# Side-chain swaps in a nanobody against a TusA family sulfurtransferase

A histidine stands out on this face of the target, a sulfurtransferase of the TusA family. It is the site's only aromatic residue, set in a helix beside methionine, alanine and leucine side chains, with charged residues nearby.

Target sequence: MGEIRVDVRGETCPVPLVEMRKAVKKASPGDIIEIVGTHPASKKEIPMAAHALAIKIISDEQIGDEWKIILQR

Starting nanobody (VHH): EVQLVESGGGLVQPGGSLRLSCAASGFTVSSAFMGWFRQAPGQEREFVAAIFGAYGIPDYSDSAEGRFTISRDNAKNTVYLQMNSLKPEDTGVYFCARVAEDEGGGLYEVWGQGTQVTVSS

The predicted pose of the binder on its target:
């Protein structure tokens, strides 16, 4: 029932994906991982990585120039 | 057509090693998001290892960390899972999967047929 926030706004490949992976490793089962960023390629890559890791995607939103992806371990 | 064909499974004693292969066709593995999963009888399919994107970033389940290595050979269009220090708990059918995108941008997995790994004395 924990929550991990990852802020990779302003970062480009591979940083957002690397930080997502670190957060997944730190999370306990059931934890929520909130990732916010700006890099368009990472908004696509993070959901693909979540599928490859069998991590549940709760939401995937674009809000102006920013995106926010919520995962559950 | 996209196809994934797993091979390299077999019967091995505890402490032994196996290398699984996932030969891909219809796409290139060099930038793909791919994973290995396993399923024991009566159990849910579980994540084992994954390799992501052009940088080839690997990740592992807790049970695989330190014992298994995922890699790929772009020239052979093949992803590998090197499994060392095998335990009876590793027994199951191992599946290779690739993350794909449909016309609407939705994500789904393409699965191979699986290869049986049995760890027993």
């Amino acid at each position: 029932m924990g929550e991990i926030r990852v802020d990779v706004r302003g970062e480009t490949c591979p940083v957002p994906l690397v930080e997502m992976r670190k957060a997944v490793k730190k999370a306990s089962p059931g934890d929520i991982i909130e990732i916010v960023g700006t890099h368009p390629a990472s908004k696509k890559e993070i959901p693909m990585a979540a599928h490859a890791l069998a991590i549940k995607i709760i939401s995937d939103e674009q809000i102006g120039d920013e995106w926010k992806i919520i995962l559950q371990r | 057509e996209v196809q994934l064909v797993e091979s390299g499974g077999g019967l091995v004693q505890p402490g032994g090693s196996l290398r699984l292969s996932c030969a891909a066709s219809g796409f290139t593995v060099s930038s793909a998001f791919m994973g290995w999963f396993r399923q024991a009888p009566g159990q849910e399919r579980e994540f084992v290892a994954a390799i992501f994107g052009a940088y080839g970033i690997p990740d592992y389940s807790d049970s695989a960390e330190g014992r298994f290595t995922i890699s790929r050979d772009n020239a052979k269009n093949t992803v590998y899972l090197q499994m060392n220090s095998l335990k009876p708990e590793d027994t199951g059918v191992y599946f290779c999967a690739r993350v794909a995108e449909d016309e609407g941008g939705g994500l789904y997995e393409v699965w191979g047929q699986g290869t049986q790994v049995t760890v027993s004395s």

Numbering runs sequentially along each chain, without an antibody numbering scheme. All structures and binding effects here are computed, and none has been tested at the bench. Each mutant is built on and compared with the reference, meaning the best design so far.

## E109D

Swapping E109 in the binder's CDR3 for aspartate is predicted to be damaging. The glutamate hydrogen-bonds to the target's histidine, H51, whereas the mutant has no reliably modelled binding mode. Aspartate keeps the charge but is one methylene shorter, so insufficient reach is a plausible cause.

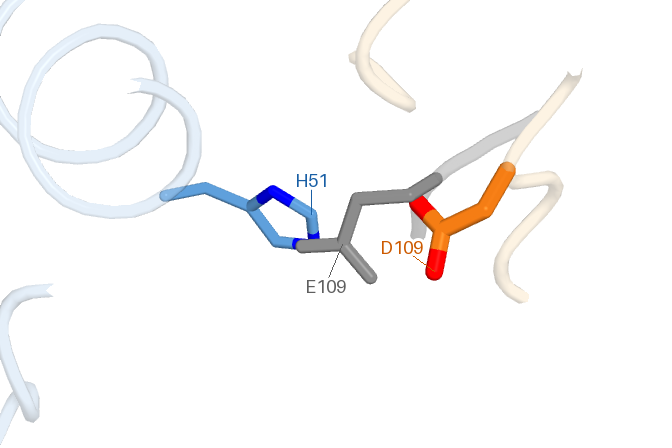
E109D beside target H51, with the old side chain in gray, the new one in orange and the target residue in blue. These views use one predicted model apiece and draw its polar contacts as dashes; the text goes by what most predictions agree on, which may be fewer bonds.

## M34E

M34E, in CDR1, comes out behind in the prediction. The methionine only grazes target A52, and the mutant cannot be placed on the target with confidence. This position usually points into a nanobody's core, so a charge here may disturb the support for the loop.

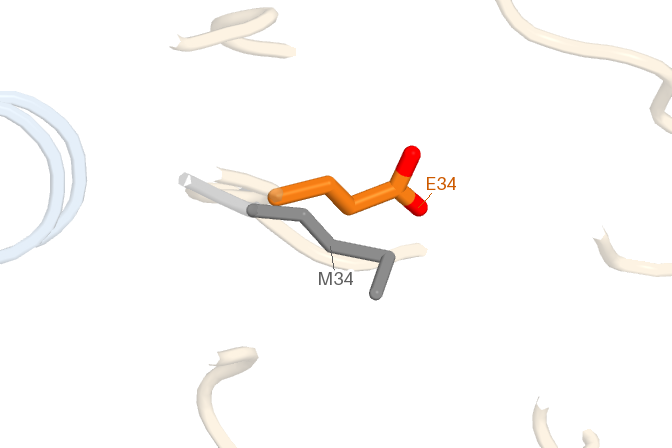
M34E, with the mutant laid onto the earlier design's pose.

## F52L

For F52L in CDR2, the predicted effect is strongly positive. Phenylalanine lies against target L17, A49 and L53. Leucine keeps only the A49 contact, while binder D59 gains a salt bridge to target R21. A smaller hydrophobic side chain may let the loop settle better against the helices, even though it touches less itself. This mutant becomes the reference.

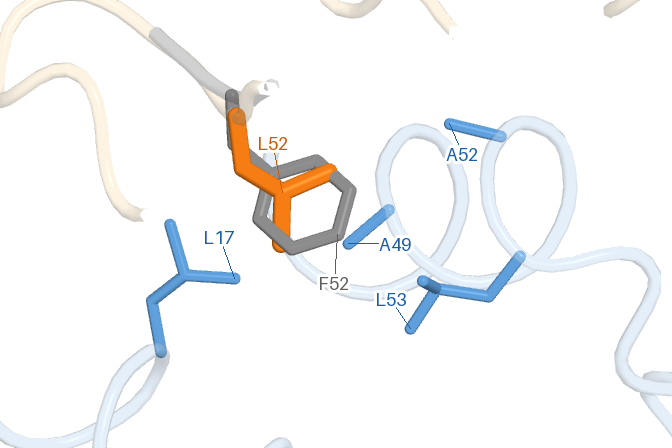
F52L with target L17, A49, A52 and L53.

## P58F

The modelled interface improves with P58F, also in CDR2. Proline has only a glancing contact with target R21, whereas the new residue hydrogen-bonds to it through the backbone. Binder L52 now reaches target L53, and binder Y55 gains a hydrogen bond to target E45. The ring has no evident packing partner, which suggests that the benefit comes from a shift in the loop. The swap is carried forward.

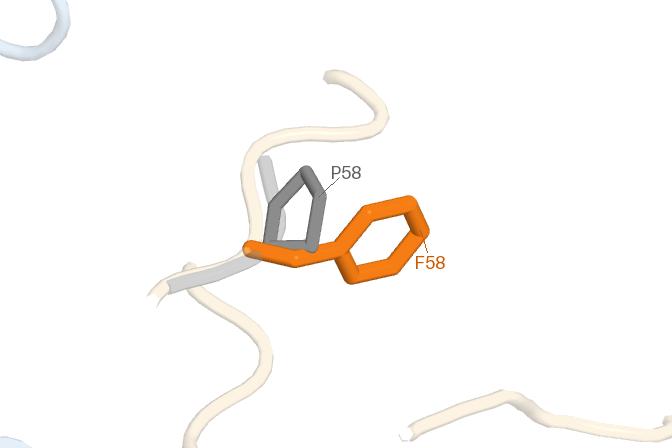
P58F in close-up, with no target residue near enough to be drawn.

## I57P+E109R

Together, I57P in CDR2 and E109R in CDR3 come out behind in the prediction. Proline keeps the isoleucine's contacts with target L17 and V18 and adds R21, but binder Y55 loses its hold on target C13, P14 and E45. Arginine bonds to the backbone of target H51, without the packing that glutamate provides in the reference. Either swap could be responsible, and neither is kept.

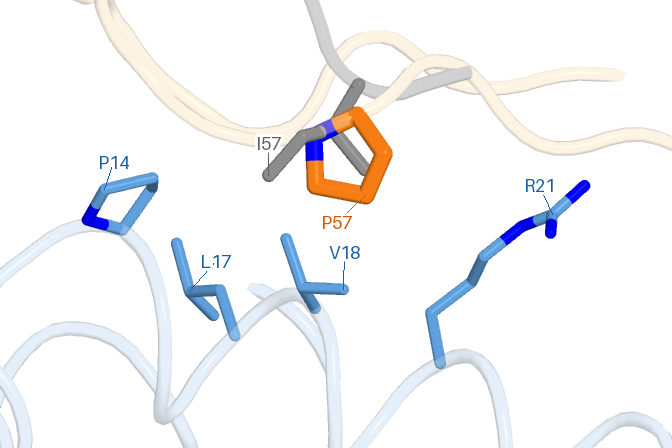
I57P with target P14, L17, V18 and R21.

## L52D

With L52D in CDR2, the modelled interface deteriorates sharply. Leucine rests on target A49 and L53, and no convincing complex emerges with aspartate. The two side chains are similar in size, so the likely problem is the cost of stripping water from a carboxylate against a nonpolar surface.

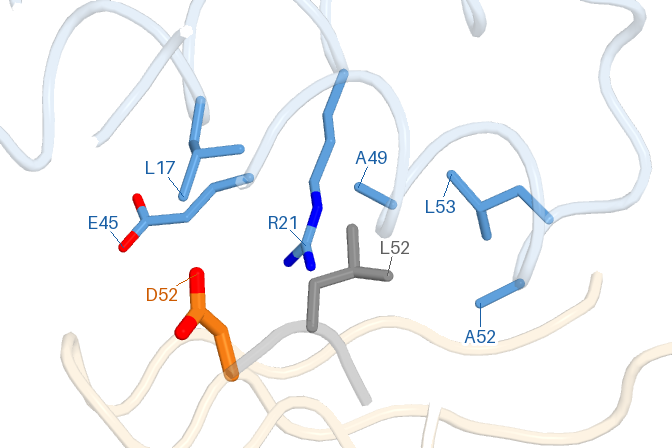
L52D with target L17, R21, E45, A49, A52 and L53.

## E109Y

The predicted effect of E109Y in CDR3 is negative. Like glutamate, tyrosine lies against target H51 and forms a hydrogen bond, but its bond goes to the histidine's backbone. A flexible carboxylate may simply be a better partner for this histidine than a bulky phenol.

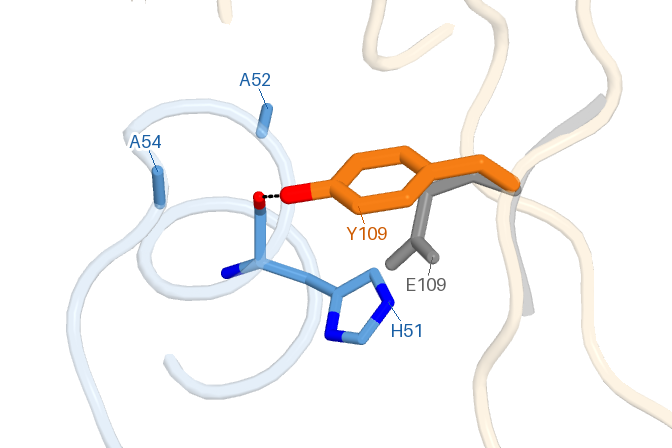
E109Y with target H51, A52 and A54.

## V99L

V99L, in CDR3, is predicted to be severely damaging. Valine fits against target M48, H51 and A52. Leucine retains H51 and A52, but both it and binder L107 lose contact with target M48. The extra carbon and different branching probably disrupt a snug fit, so even a conservative swap can dislodge a neighbour.

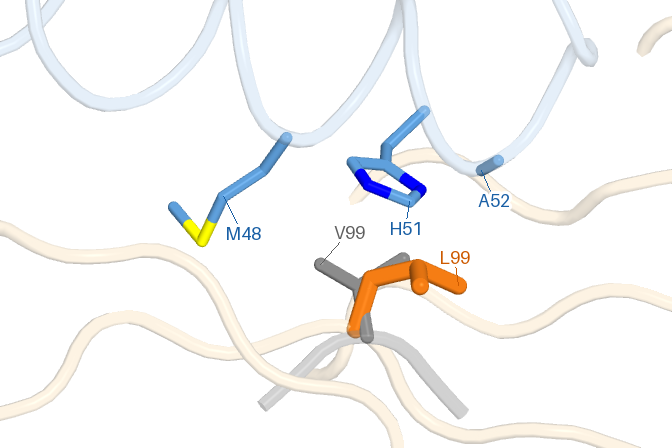
V99L with target M48, H51 and A52.

## E109S

The CDR3 mutant E109S falls behind the reference in the prediction. Serine still hydrogen-bonds to target H51 but no longer lies against it, and binder A50 loses its contact with target A52. A hydrogen bond alone seems insufficient, with glutamate's length or charge also contributing.

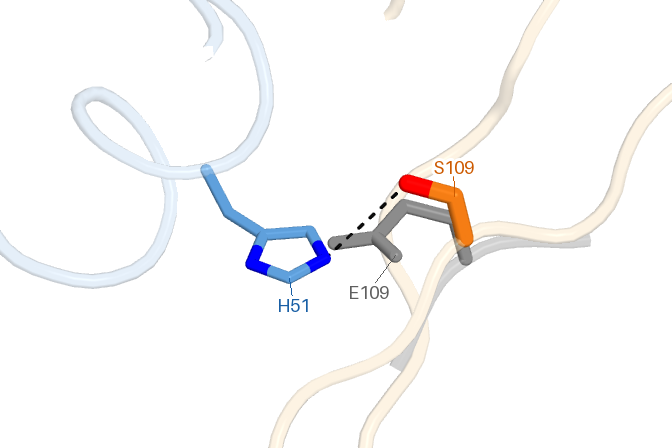
E109S beside target H51.

## F33W+F58M

The modelled interface deteriorates when F33W in CDR1 is combined with F58M in CDR2. Tryptophan touches the same target residues as phenylalanine (L17, E45, M48 and A49), and methionine preserves the backbone hydrogen bond to target R21. These contacts do not explain the result or show which swap causes it.

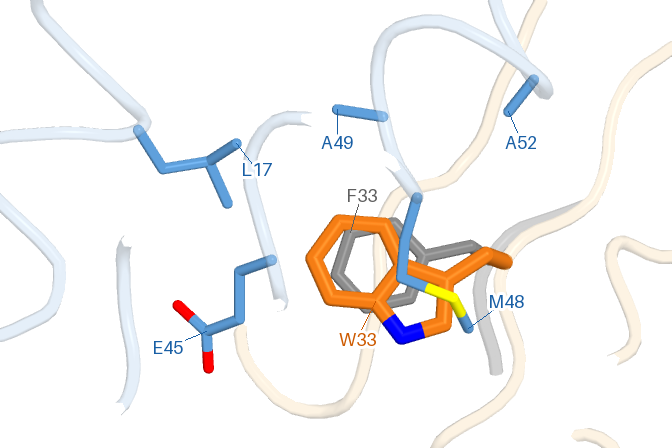
F33W with target L17, E45, M48, A49 and A52.

## F33H

On its own, F33H has a strongly negative predicted effect. The new CDR1 histidine stays against target M48 and A49 but loses L17, and trades packing on target E45 for a hydrogen bond. Meanwhile, binder Y55 loses its own bond to that glutamate. A smaller, polar ring apparently cannot replace the hydrophobic cover that phenylalanine gives across the two helices.

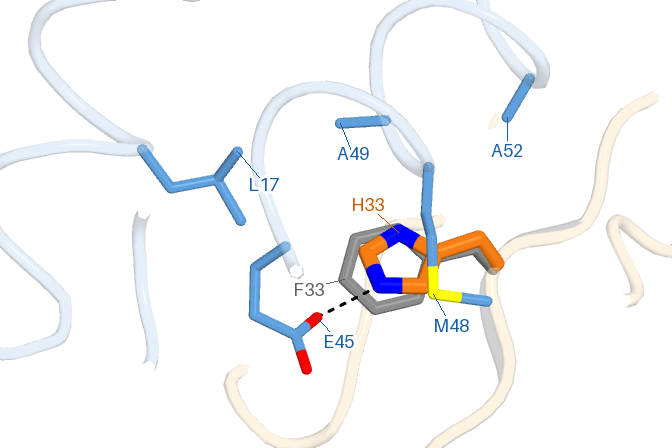
F33H with target L17, E45, M48, A49 and A52.

## G35D+D59P

Pairing G35D in CDR1 with D59P in CDR2 puts the mutant far behind in the prediction. In the reference, the glycine just brushes target A52, while binder D59 forms salt bridges with target R21 and K25 and touches L53. The mutant's placement is too uncertain to assign contacts. A charge in a cramped spot, lost salt bridges and proline's backbone restriction are all possible causes.

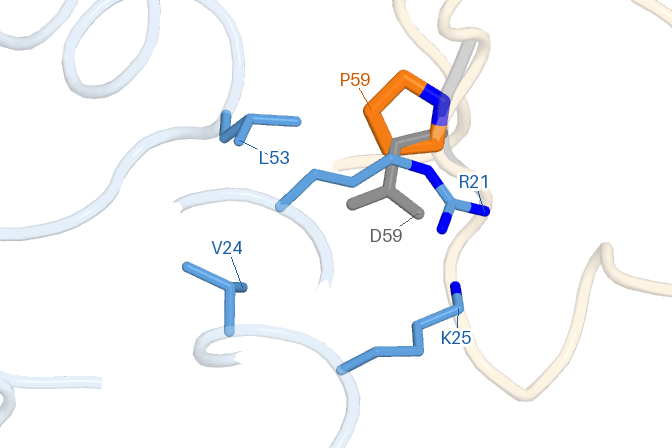
D59P with target R21, V24, K25 and L53, the mutant laid onto the earlier design's pose.

## F58L+D59T

The adjacent CDR2 swaps F58L+D59T are predicted to be advantageous. Leucine maintains the backbone hydrogen bond to target R21. Threonine gives up the aspartate's salt bridges to target R21 and K25, instead resting against R21 while still touching L53. Binder A50 also loses target A52, and binder Y55 loses its bond to target E45.

With these losses, the contacts offer no obvious explanation. Exposed salt bridges often contribute little, and threonine may be easier to bury beside a leucine, but neither swap can be credited separately. Both enter the reference.

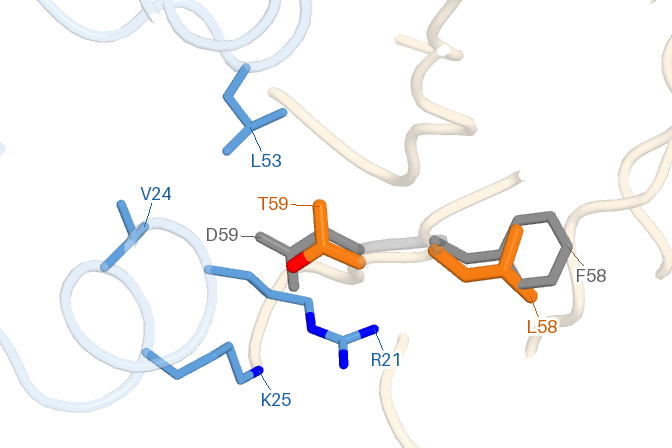
F58L+D59T with target R21, V24, K25 and L53.

## L58P+E109L

L58P in CDR2 plus E109L in CDR3 is predicted to be damaging. The backbone hydrogen bond to target R21 survives, so proline does not rule it out. At binder position 109, leucine cannot make glutamate's side-chain hydrogen bond and scarcely reaches target H51. That loss fits the other swaps at 109, although the proline may share the blame.

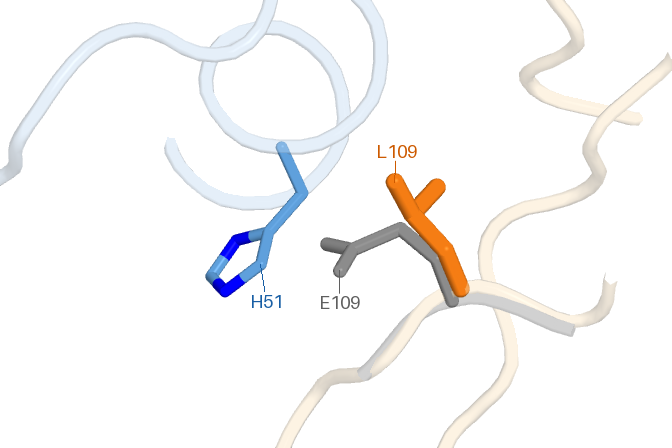
E109L beside target H51.

## G35W

G35W, in CDR1, comes out far behind in the prediction. Glycine makes only marginal contact with target A52, and the tryptophan mutant yields no dependable complex. There is probably no room for an indole here, which shows how a residue with little contact might matter by being small.

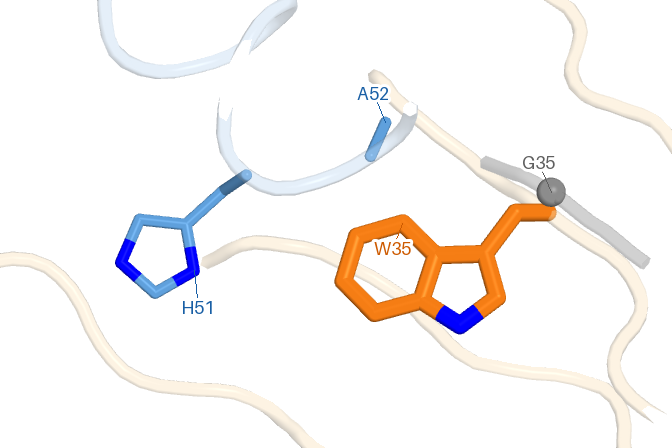
G35W with target H51 and A52.

## Y55R

For Y55R in CDR2, the predicted effect is negative. Tyrosine covers C13 and P14 in a target loop, whereas arginine touches only P14. Aromatic rings often stack well on proline, and a flexible, charged chain seems a poorer match for this patch.

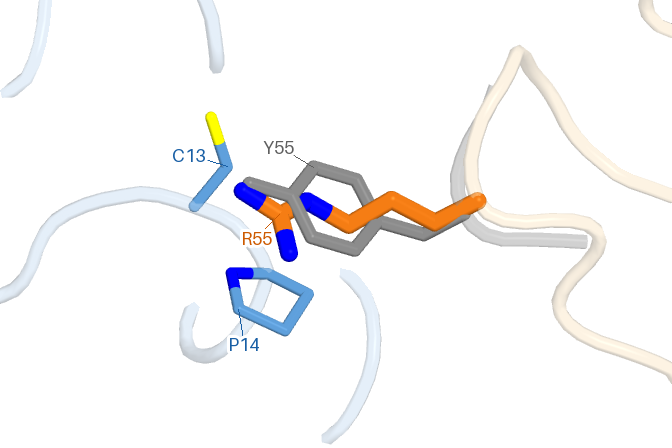
Y55R with target C13 and P14.

## F52L+P58L+D59T

The best design overall carries F52L+P58L+D59T relative to the starting nanobody, and it comes out far ahead of that start in the prediction. All its swaps lie in CDR2, and its interface is modelled with confidence.

Final sequence: EVQLVESGGGLVQPGGSLRLSCAASGFTVSSAFMGWFRQAPGQEREFVAAILGAYGILTYSDSAEGRFTISRDNAKNTVYLQMNSLKPEDTGVYFCARVAEDEGGGLYEVWGQGTQVTVSS

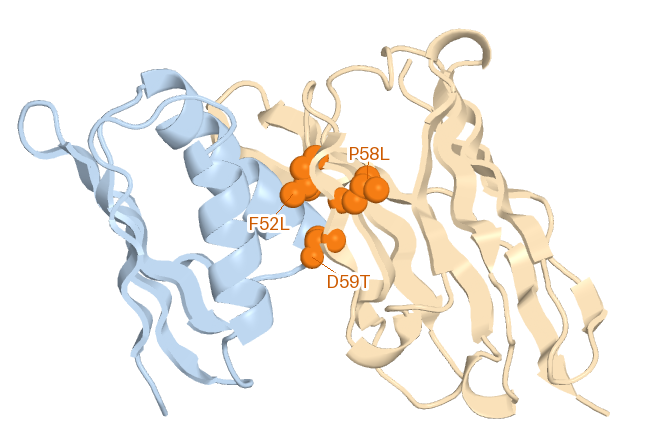
The whole final complex, with the target in pale blue, the binder in pale orange and the side chains that differ from the start as orange spheres.

## What this target wants from a binder

The predictions favor closely fitted hydrophobic side chains over the target helix that carries M48, A49, A52 and L53. On the binder, that means phenylalanine at 33, leucine at 52 and valine at 99, with glycine at 35 apparently leaving room. Binder F37, F47 and L107 add further packing, though no mutant tests them.

Around that centre, the models prefer glutamate at binder 109 for target H51, and tyrosine at 55 for target C13 and P14. Binder L58 and T59 are favored as a pair beside target R21. The remaining polar contacts, also unvaried, link binder E101 to target K44, and binder D62, E65 and the Y60 backbone to target K25.

The predictions argue most strongly against charge at binder 52, a polar ring at 33, and extra bulk at 35, 52 or 99. They also discourage an acid at 34, arginine at 55 and every replacement tried at 109. Overall, they favor side chains that fit their patch of the target, even at the cost of some contacts.